Designing a minibinder against pyridoxamine 5-phosphate oxidase

The starting design is a helical minibinder of 68 residues, modeled lying across strands and loops of its target, pyridoxamine 5-phosphate oxidase.

Target sequence: MVALTQDMQELFKGTKYFALATASKDGDPNVVPIGMAILMDPETIWIGNQFFHQTLANVKENPRISLLVWTAGVPGCLKLKGDVTVVEKGPDYEKMYQMVKERKPALECKGLLIMKIANVFDCRSGAEAGKRLL

Starting binder sequence: SNYDDKFDEMPEEEAAAAVRFLKYAFEHSDDYKDFKKSKEYTEAINKAMDLVKNGQAREGAKELMQYV

Predicted complex (target, then binder):
């Protein structure tokens, strides 16, 4: 389990949309852009499920995900790897539902993916490109 | 937590690229298959594309970001 540094947390908070990568049990990959990814603490990201179909099917049978923390025109890029827990009822889901309603009232939160960060990689060009950072 | 409003600092061309990327993703992703058929999507995408054409790509990107 890995905690983001302060600079990584600032990069995450400044990122507008993310690429979420998942795979089926058989390894069939899927990637989609998402916007509702919230850093709850340095080790934990909450991802809202508003529109998922293949993504949800994938994480229910294979919890391993990759999240690209990057937006065009915004400095910085990280790749995060970790495992998610699907939460579709109870107090954490209800909290996420209210957070989504407050931030993006046009969305309806159907569920919550709780990501525990396992690894952090640099994905910008330069001498550190592709390097495991944590 | 709250996100910084960094879209307002994004260069026009990068914001226009974000609009086109999100449009493509909404239209071709299985995860967004229901949203892309909605009236909300049709109205949002038309407004966003018009904003891009008028040199207001940051505003166009913000229009789509309410649905991501």
């Amino acid at each position: 389990m890995v905690a983001l540094t302060q600079d990584m947390q600032e990069l995450f908070k400044g990122t507008k949309y993310f690429a979420l990568a998942t795979a089926s049990k058989d390894g069939d990959p899927n990637v989609v852009p998402i916007g509702m990814a919230i850093l709850m603490d340095p080790e934990t990201i909450w991802i809202g499920n508003q529109f998922f179909h293949q993504t949800l099917a994938n994480v229910k049978e294979n919890p391993r995900i990759s999240l690209l923390v990057w937006t065009a025109g915004v400095p910085g890029c990280l790749k995060l790897k970790g495992d998610v827990t699907v939460v579709e009822k109870g107090p954490d889901y209800e909290k996420m539902y209210q957070m989504v309603k407050e931030r993006k009232p046009a969305l309806e939160c159907k569920g919550l993916l709780i990501m525990k960060i396992a690894n952090v990689f640099d994905c910008r060009s330069g001498a550190e490109a592709g390097k495991r950072l944590l | 937590s709250n996100y910084d409003d960094k879209f307002d600092e994004m260069p026009e061309e990068e914001a226009a690229a974000a609009v086109r990327f999100l449009k493509y993703a909404f239209e071709h992703s299985d995860d967004y298959k229901d949203f892309k058929k909605s009236k909300e999507y049709t109205e949002a995408i038309n407004k966003a594309m018009d904003l891009v054409k008028n040199g207001q790509a940051r505003e166009g990107a913000k229009e789509l970001m309410q649905y991501v």

All structures here are computed, so every effect on binding is a prediction rather than a measurement.

The binder's first helix meets target Lys16 through Asp4 and Phe7. Its second lays Phe21, Leu22 and Ala25 over target Pro33, with Phe21 also reaching Tyr17. Binder residues Asp30 to Phe35 follow the target stretch from Phe51 to Thr55. At the binder's C terminus, Met65, Tyr67 and Val68 sit among target residues including Tyr17, Ile34, Lys104 and Ala106.

Each candidate is made from, and compared with, the parent sequence, meaning the best design so far.

1. F7Y/F21Y/D30S is disfavored by the calculation. Both tyrosines keep the contacts of the phenylalanines they replace, with target Lys16, Tyr17 and Pro33. Binder Ser30, however, only grazes the target, whereas Asp30 hydrogen-bonds to the backbone of target Gln54. That loss is a plausible cause, and the starting design remains the parent sequence.

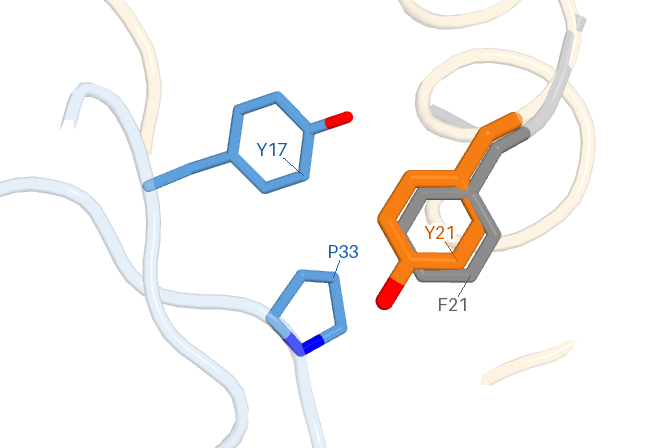
F21Y beside target Tyr17 and Pro33, with the old side chain gray, the new one orange and target residues blue. Throughout, dashed lines are the polar contacts of just the one model drawn; the description keeps to bonds found in a majority of the models.

2. D4F/F21M/F35E/K39P is expected to reduce affinity. Binder position 4 trades a backbone hydrogen bond to target Lys16 for contact with Lys104, Met21 keeps the old partners, and Pro39 lies off the interface. Glu35 puts a charge against the nonpolar ring of target Phe51, and binder Asp30 loses hold of Gln54. Either change could be costly.

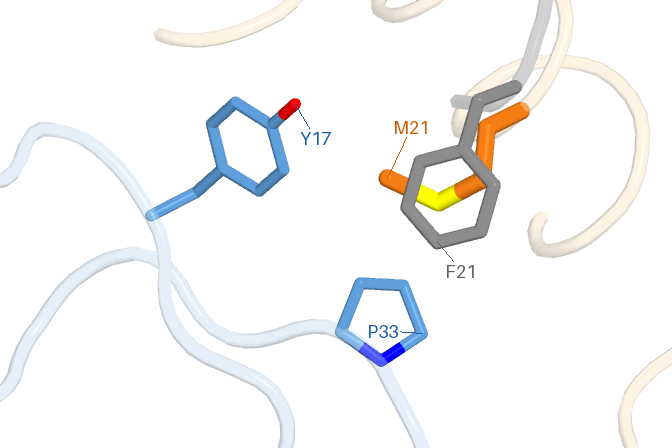
F21M next to target Tyr17 and Pro33.

3. S1D/K6M/D31T/K33L is predicted to be severely damaging, and the binder cannot be placed reliably. In the parent sequence, Ser1 and Lys6 make little or no contact, and Lys33 leans on target His53. Asp31 hydrogen-bonds to target Asn30, Thr55 and the backbone from His53 to Thr55. A carboxylate suits such a cluster of donors, and threonine probably cannot substitute.

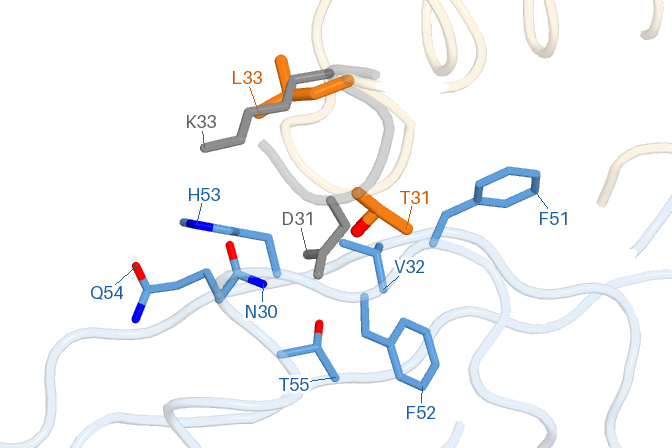
D31T and K33L with target Asn30, Val32 and Phe51 through Thr55.

4. The calculation strongly disfavors S1D/F7W/V68E, again giving no dependable binding mode. Binder Val68 normally rests against target Ile34 and Gly35, a site that may prefer a compact nonpolar group. The bulk of Trp7, replacing a ring that lies against target Lys16, is another possible cause.

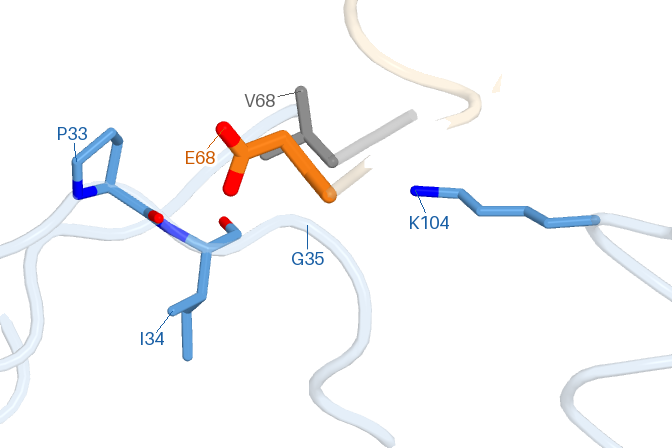
V68E near target Ile34, Gly35 and Lys104.

5. D4Y/K6Q/K33R/A57P is expected to enhance affinity greatly and becomes the parent sequence. Binder Tyr4 hydrogen-bonds to the backbone of target Arg103, replacing the bond from Asp4 to Lys16. Gln6 settles against Lys16, Arg33 adds a hydrogen bond to target His53, and Pro57 makes no lasting contact. Binder Tyr3 and Glu14 also gain contact with Arg103 and Ala72, respectively. The longer reach of tyrosine and arginine may help, although no mutation is isolated.

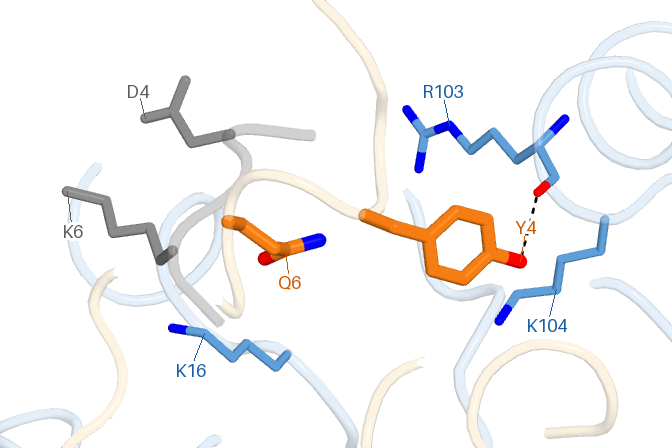
D4Y and K6Q with target Lys16, Arg103 and Lys104, the old binder overlaid on the new pose.

6. A large loss of affinity is expected from Y3Q/M10R/F21N/D31A, which yields no trustworthy complex. Alanine removes the carboxylate of binder Asp31, while polar amides replace the rings of Tyr3, against target Arg103 and Lys104, and Phe21, against Tyr17 and Pro33. Met10 is only marginally engaged, so the other mutations are likelier causes.

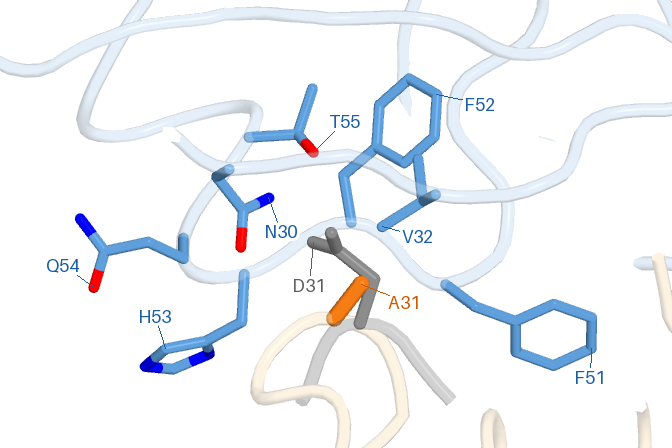
D31A among target Asn30, Val32 and Phe51 through Thr55.

7. A18S/F21M is favored by the calculation, and both mutations are carried forward. Binder Ser18 keeps alanine's contact with target Tyr17 and adds a hydrogen bond to it. Flexible, nonpolar Met21 covers Tyr17 and Pro33 as phenylalanine does. The new bond is a reasonable explanation. F21M also appears in candidate 2, a reminder that a disfavored set can contain an acceptable mutation.

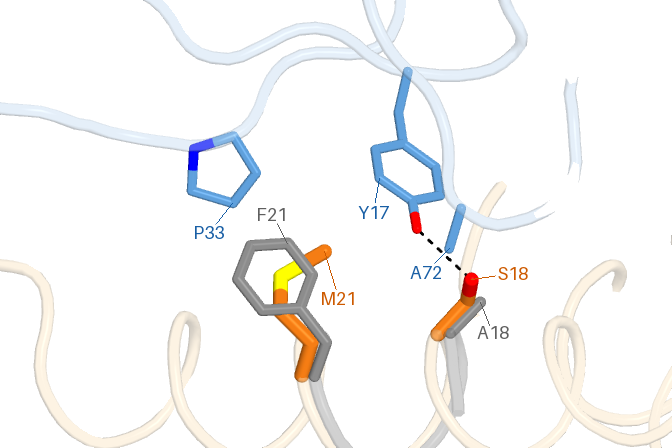
F21M and A18S beside target Tyr17, Pro33 and Ala72.

8. Q6K/E12K/D50S is predicted to be damaging. Binder Lys6 still lies against target Lys16, and positions 12 and 50 stay off the interface, so the contacts offer no clear explanation. Each mutation makes the binder more positive, and repulsion near Lys16 is one possibility.

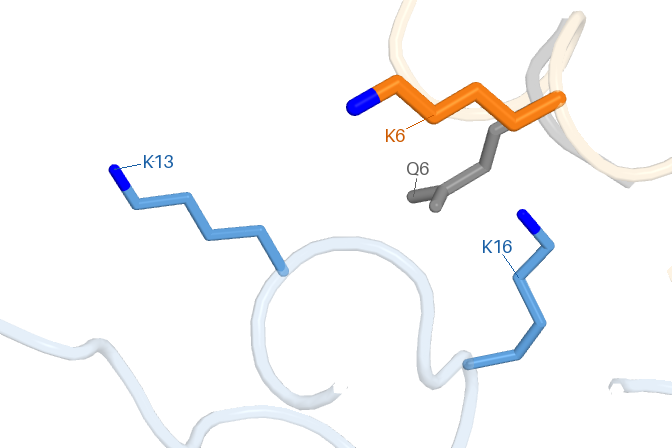
Q6K near target Lys13 and Lys16.

9. E9D/K37N/K39P is expected to enhance affinity and joins the parent sequence. None of the new residues holds a contact with the target, and of the old ones only Glu9 brushes it, at Lys16. Binder Asp34 does gain packing against target His53. An indirect effect on the third helix is conceivable, but the contacts explain little.

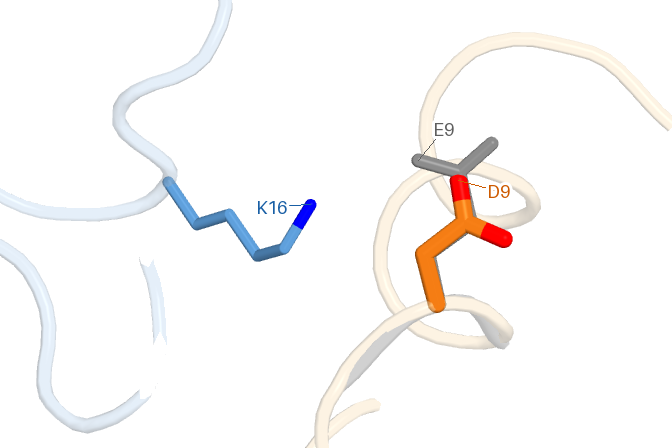
E9D with target Lys16.

10. F7N/D34T is strongly disfavored by the calculation. Binder Asn7 loses the contact that phenylalanine makes with target Lys16. Thr34 still hydrogen-bonds to target His53, but gives up aspartate's packing there and, being neutral, its salt bridge with Lys110. Both sites probably contribute.

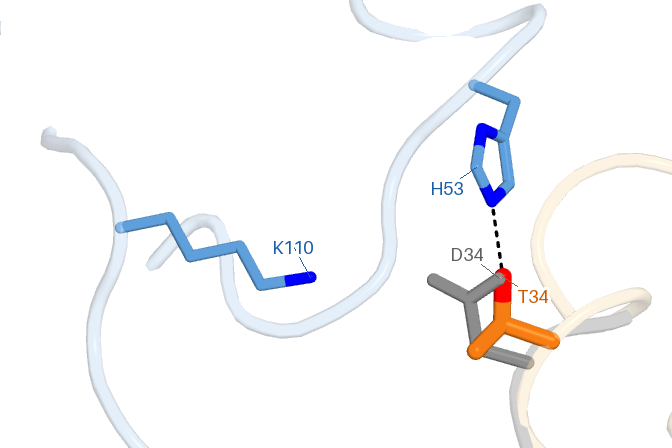
D34T beside target His53 and Lys110.

11. Y3W/E14L/S29E/D30E is expected to reduce affinity sharply. Binder Trp3 leaves target Arg103 and Lys104, Leu14 keeps Gly73 but loses Ala72, and the longer Glu30 lacks aspartate's hydrogen bond to the Gln54 backbone. New packing, including Glu29 against target Val32, apparently cannot compensate.

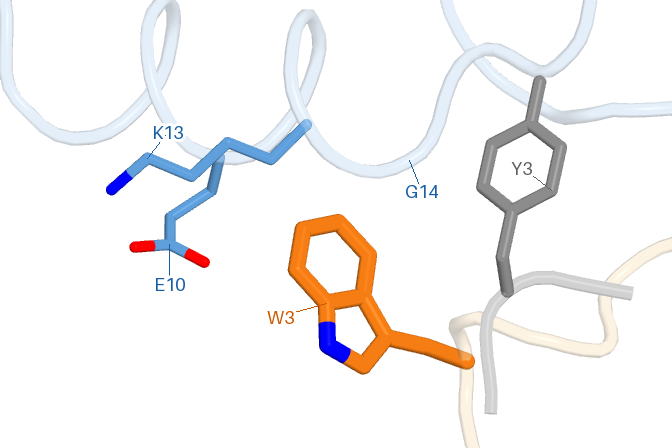
Y3W with target Glu10, Lys13 and Gly14, the old binder overlaid on the new pose.

12. Y3F/H28S/V68F is predicted to be highly damaging. Binder Phe68 touches more of the target than valine does, adding Tyr17, Pro33 and Gly35, but its backbone hydrogen bond moves from Lys104 to Gly35. Binder Phe3 and Tyr4 both lose target Arg103, while position 28 stays out of contact. Extra packing seems not to repay the loosened hold around Arg103 and Lys104.

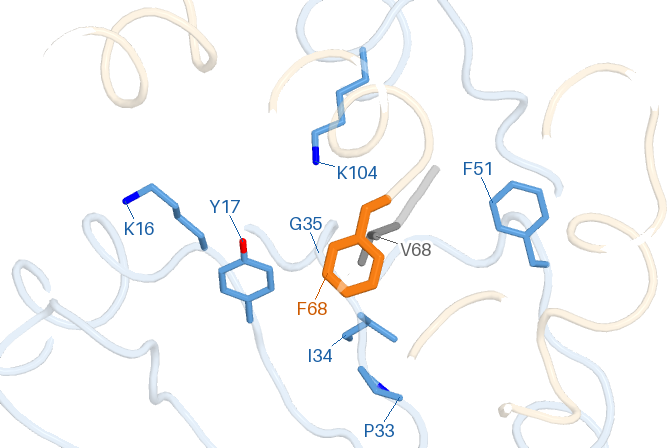
V68F among target Tyr17, Pro33, Ile34, Gly35 and Lys104.

13. The calculation heavily disfavors Y3D/M10D/D31Y and leaves the binder's position unresolved. Aspartates replace side chains that rest against target Arg103, Lys104 and Lys16, and opposite charge does not rescue the candidate. At binder position 31, a bulky neutral ring is unlikely to reproduce aspartate's hydrogen bonds.

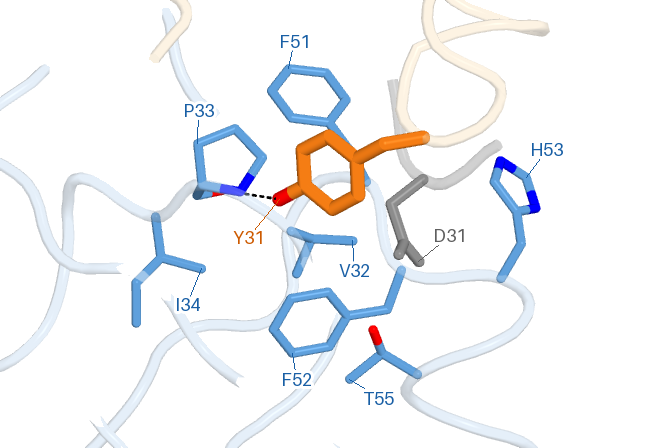
D31Y with target Val32, Pro33, Phe51, Phe52, His53 and Thr55.

14. For D30S/D31L/D34Q, the expected reduction in affinity is large, and no reliable arrangement emerges. The binder loses the carboxylates that engage target Asn30, His53 through Thr55, and Lys110. Leucine resembles aspartate in shape but has no side-chain acceptor, which suggests that this site needs polar chemistry as well as fit.

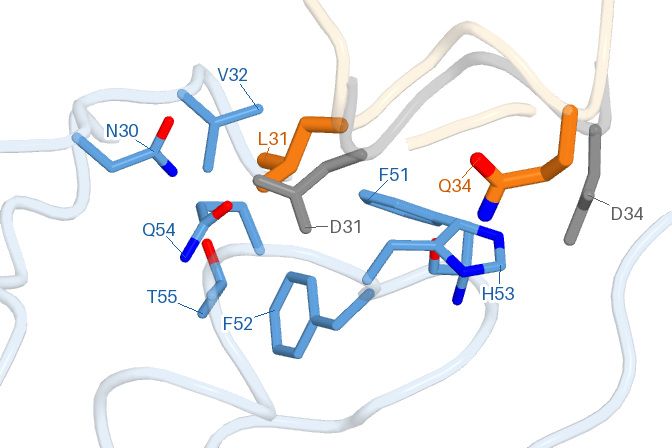
D31L and D34Q overlaid on the earlier design's pose, with target Asn30, Val32 and Phe51 through Thr55.

15. R33H/M65Q/Q66W is predicted to be very damaging. Binder Trp66 reaches target Met36, Ile38, Val100 and Arg103, whereas Gln66 is hardly engaged, and position 65 switches its backbone hydrogen bond from Lys104 to Tyr17. The binder shifts, His33 lacks arginine's hold on target His53, and Tyr4 loses its bond to Arg103. Accommodating the large indole may pull established contacts apart.

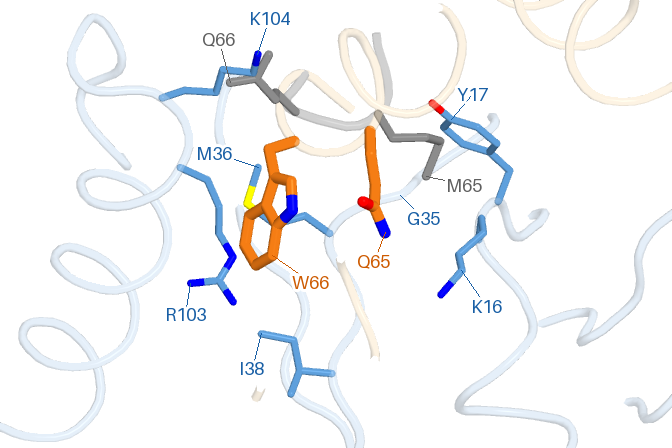
Q66W and M65Q with target Tyr17, Gly35, Met36, Ile38 and Arg103, the old binder overlaid on the new pose.

16. Y3F/E14R/S18K/Y32F is strongly disfavored by the calculation. Binder Lys18 loses serine's contact and hydrogen bond with target Tyr17. Phe32 still meets Pro33 and Phe51 but lacks tyrosine's hydroxyl and its bond to the Pro33 backbone. The binder sits differently, with Arg14 only skimming target Ala72 and Phe3 moving to Val74. The missing hydrogen bonds may normally help fix its orientation.

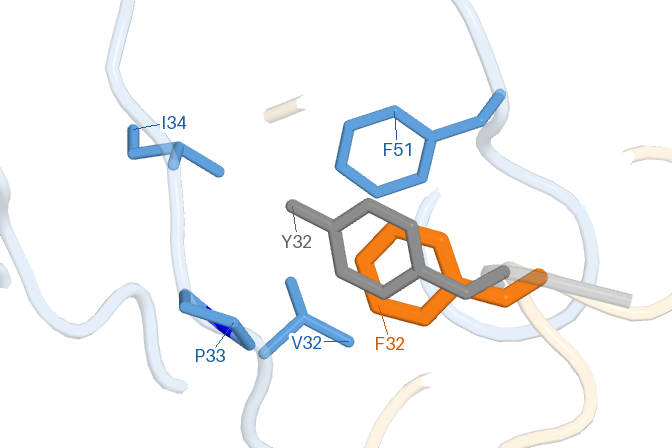
Y32F beside target Val32, Pro33, Ile34 and Phe51.

17. F7L/D34M/Y67F is expected to reduce affinity greatly. Binder Leu7 and Phe67 retain contact with target Lys16 and Ala106, respectively. Met34 lies against target Phe51, giving up the hydrogen bond to His53 and the salt bridge with Lys110, and binder Val68 loses its bond to Lys104. As in candidate 10, the missing carboxylate is a likely cause, though Phe7 changes in both.

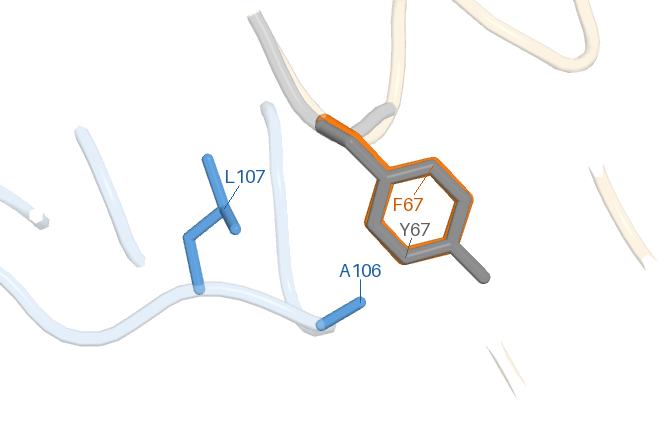
Y67F next to target Ala106 and Leu107.

The best design overall is candidate 9, which the calculation strongly favors over the start. It carries D4Y/K6Q/E9D/A18S/F21M/K33R/K37N/K39P/A57P.

Final binder sequence: SNYYDQFDDMPEEEAAASVRMLKYAFEHSDDYRDFKNSPEYTEAINKAMDLVKNGQPREGAKELMQYV

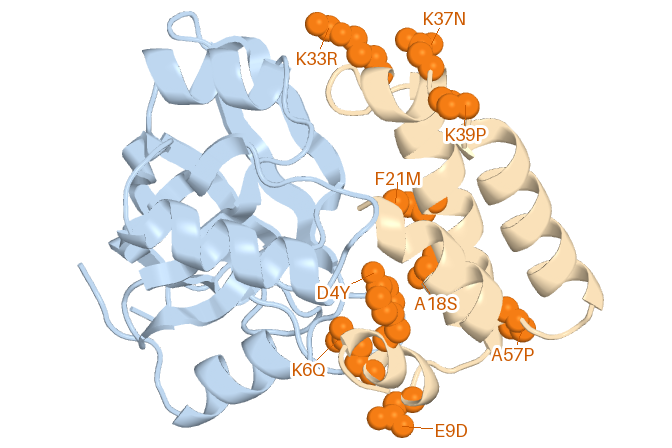
The whole final complex, with the target pale blue, the binder pale orange and side chains that differ from the start as orange spheres.

Against this target, the predictions favor short acidic side chains at binder positions 30, 31 and 34. Asp30 and Asp31 hydrogen-bond to exposed target backbone between His53 and Thr55, and Asp34 engages His53 and Lys110. Every candidate that replaces Asp31 loses a reliable binding mode. Alongside them, binder Tyr32 and Arg33 combine packing with hydrogen bonds to target Pro33 and His53.

Over target Tyr17 and Pro33, the favored binder has a small hydroxyl side chain at 18 and nonpolar residues at 21, 22 and 25. Its tyrosines at 3 and 4 hold the region of target Arg103, while Gln6, Phe7 and Met10 surround target Lys16. Binder Met65 and a compact Val68 supply nonpolar contact and backbone hydrogen bonds to target Lys104.

The predictions argue against removing the interface aspartates, replacing Tyr3 or Phe7, or adding bulky rings at binder positions 66 and 68, where new contacts come with the loss of existing ones. Because all mutations come in groups, these preferences for individual positions remain inferences.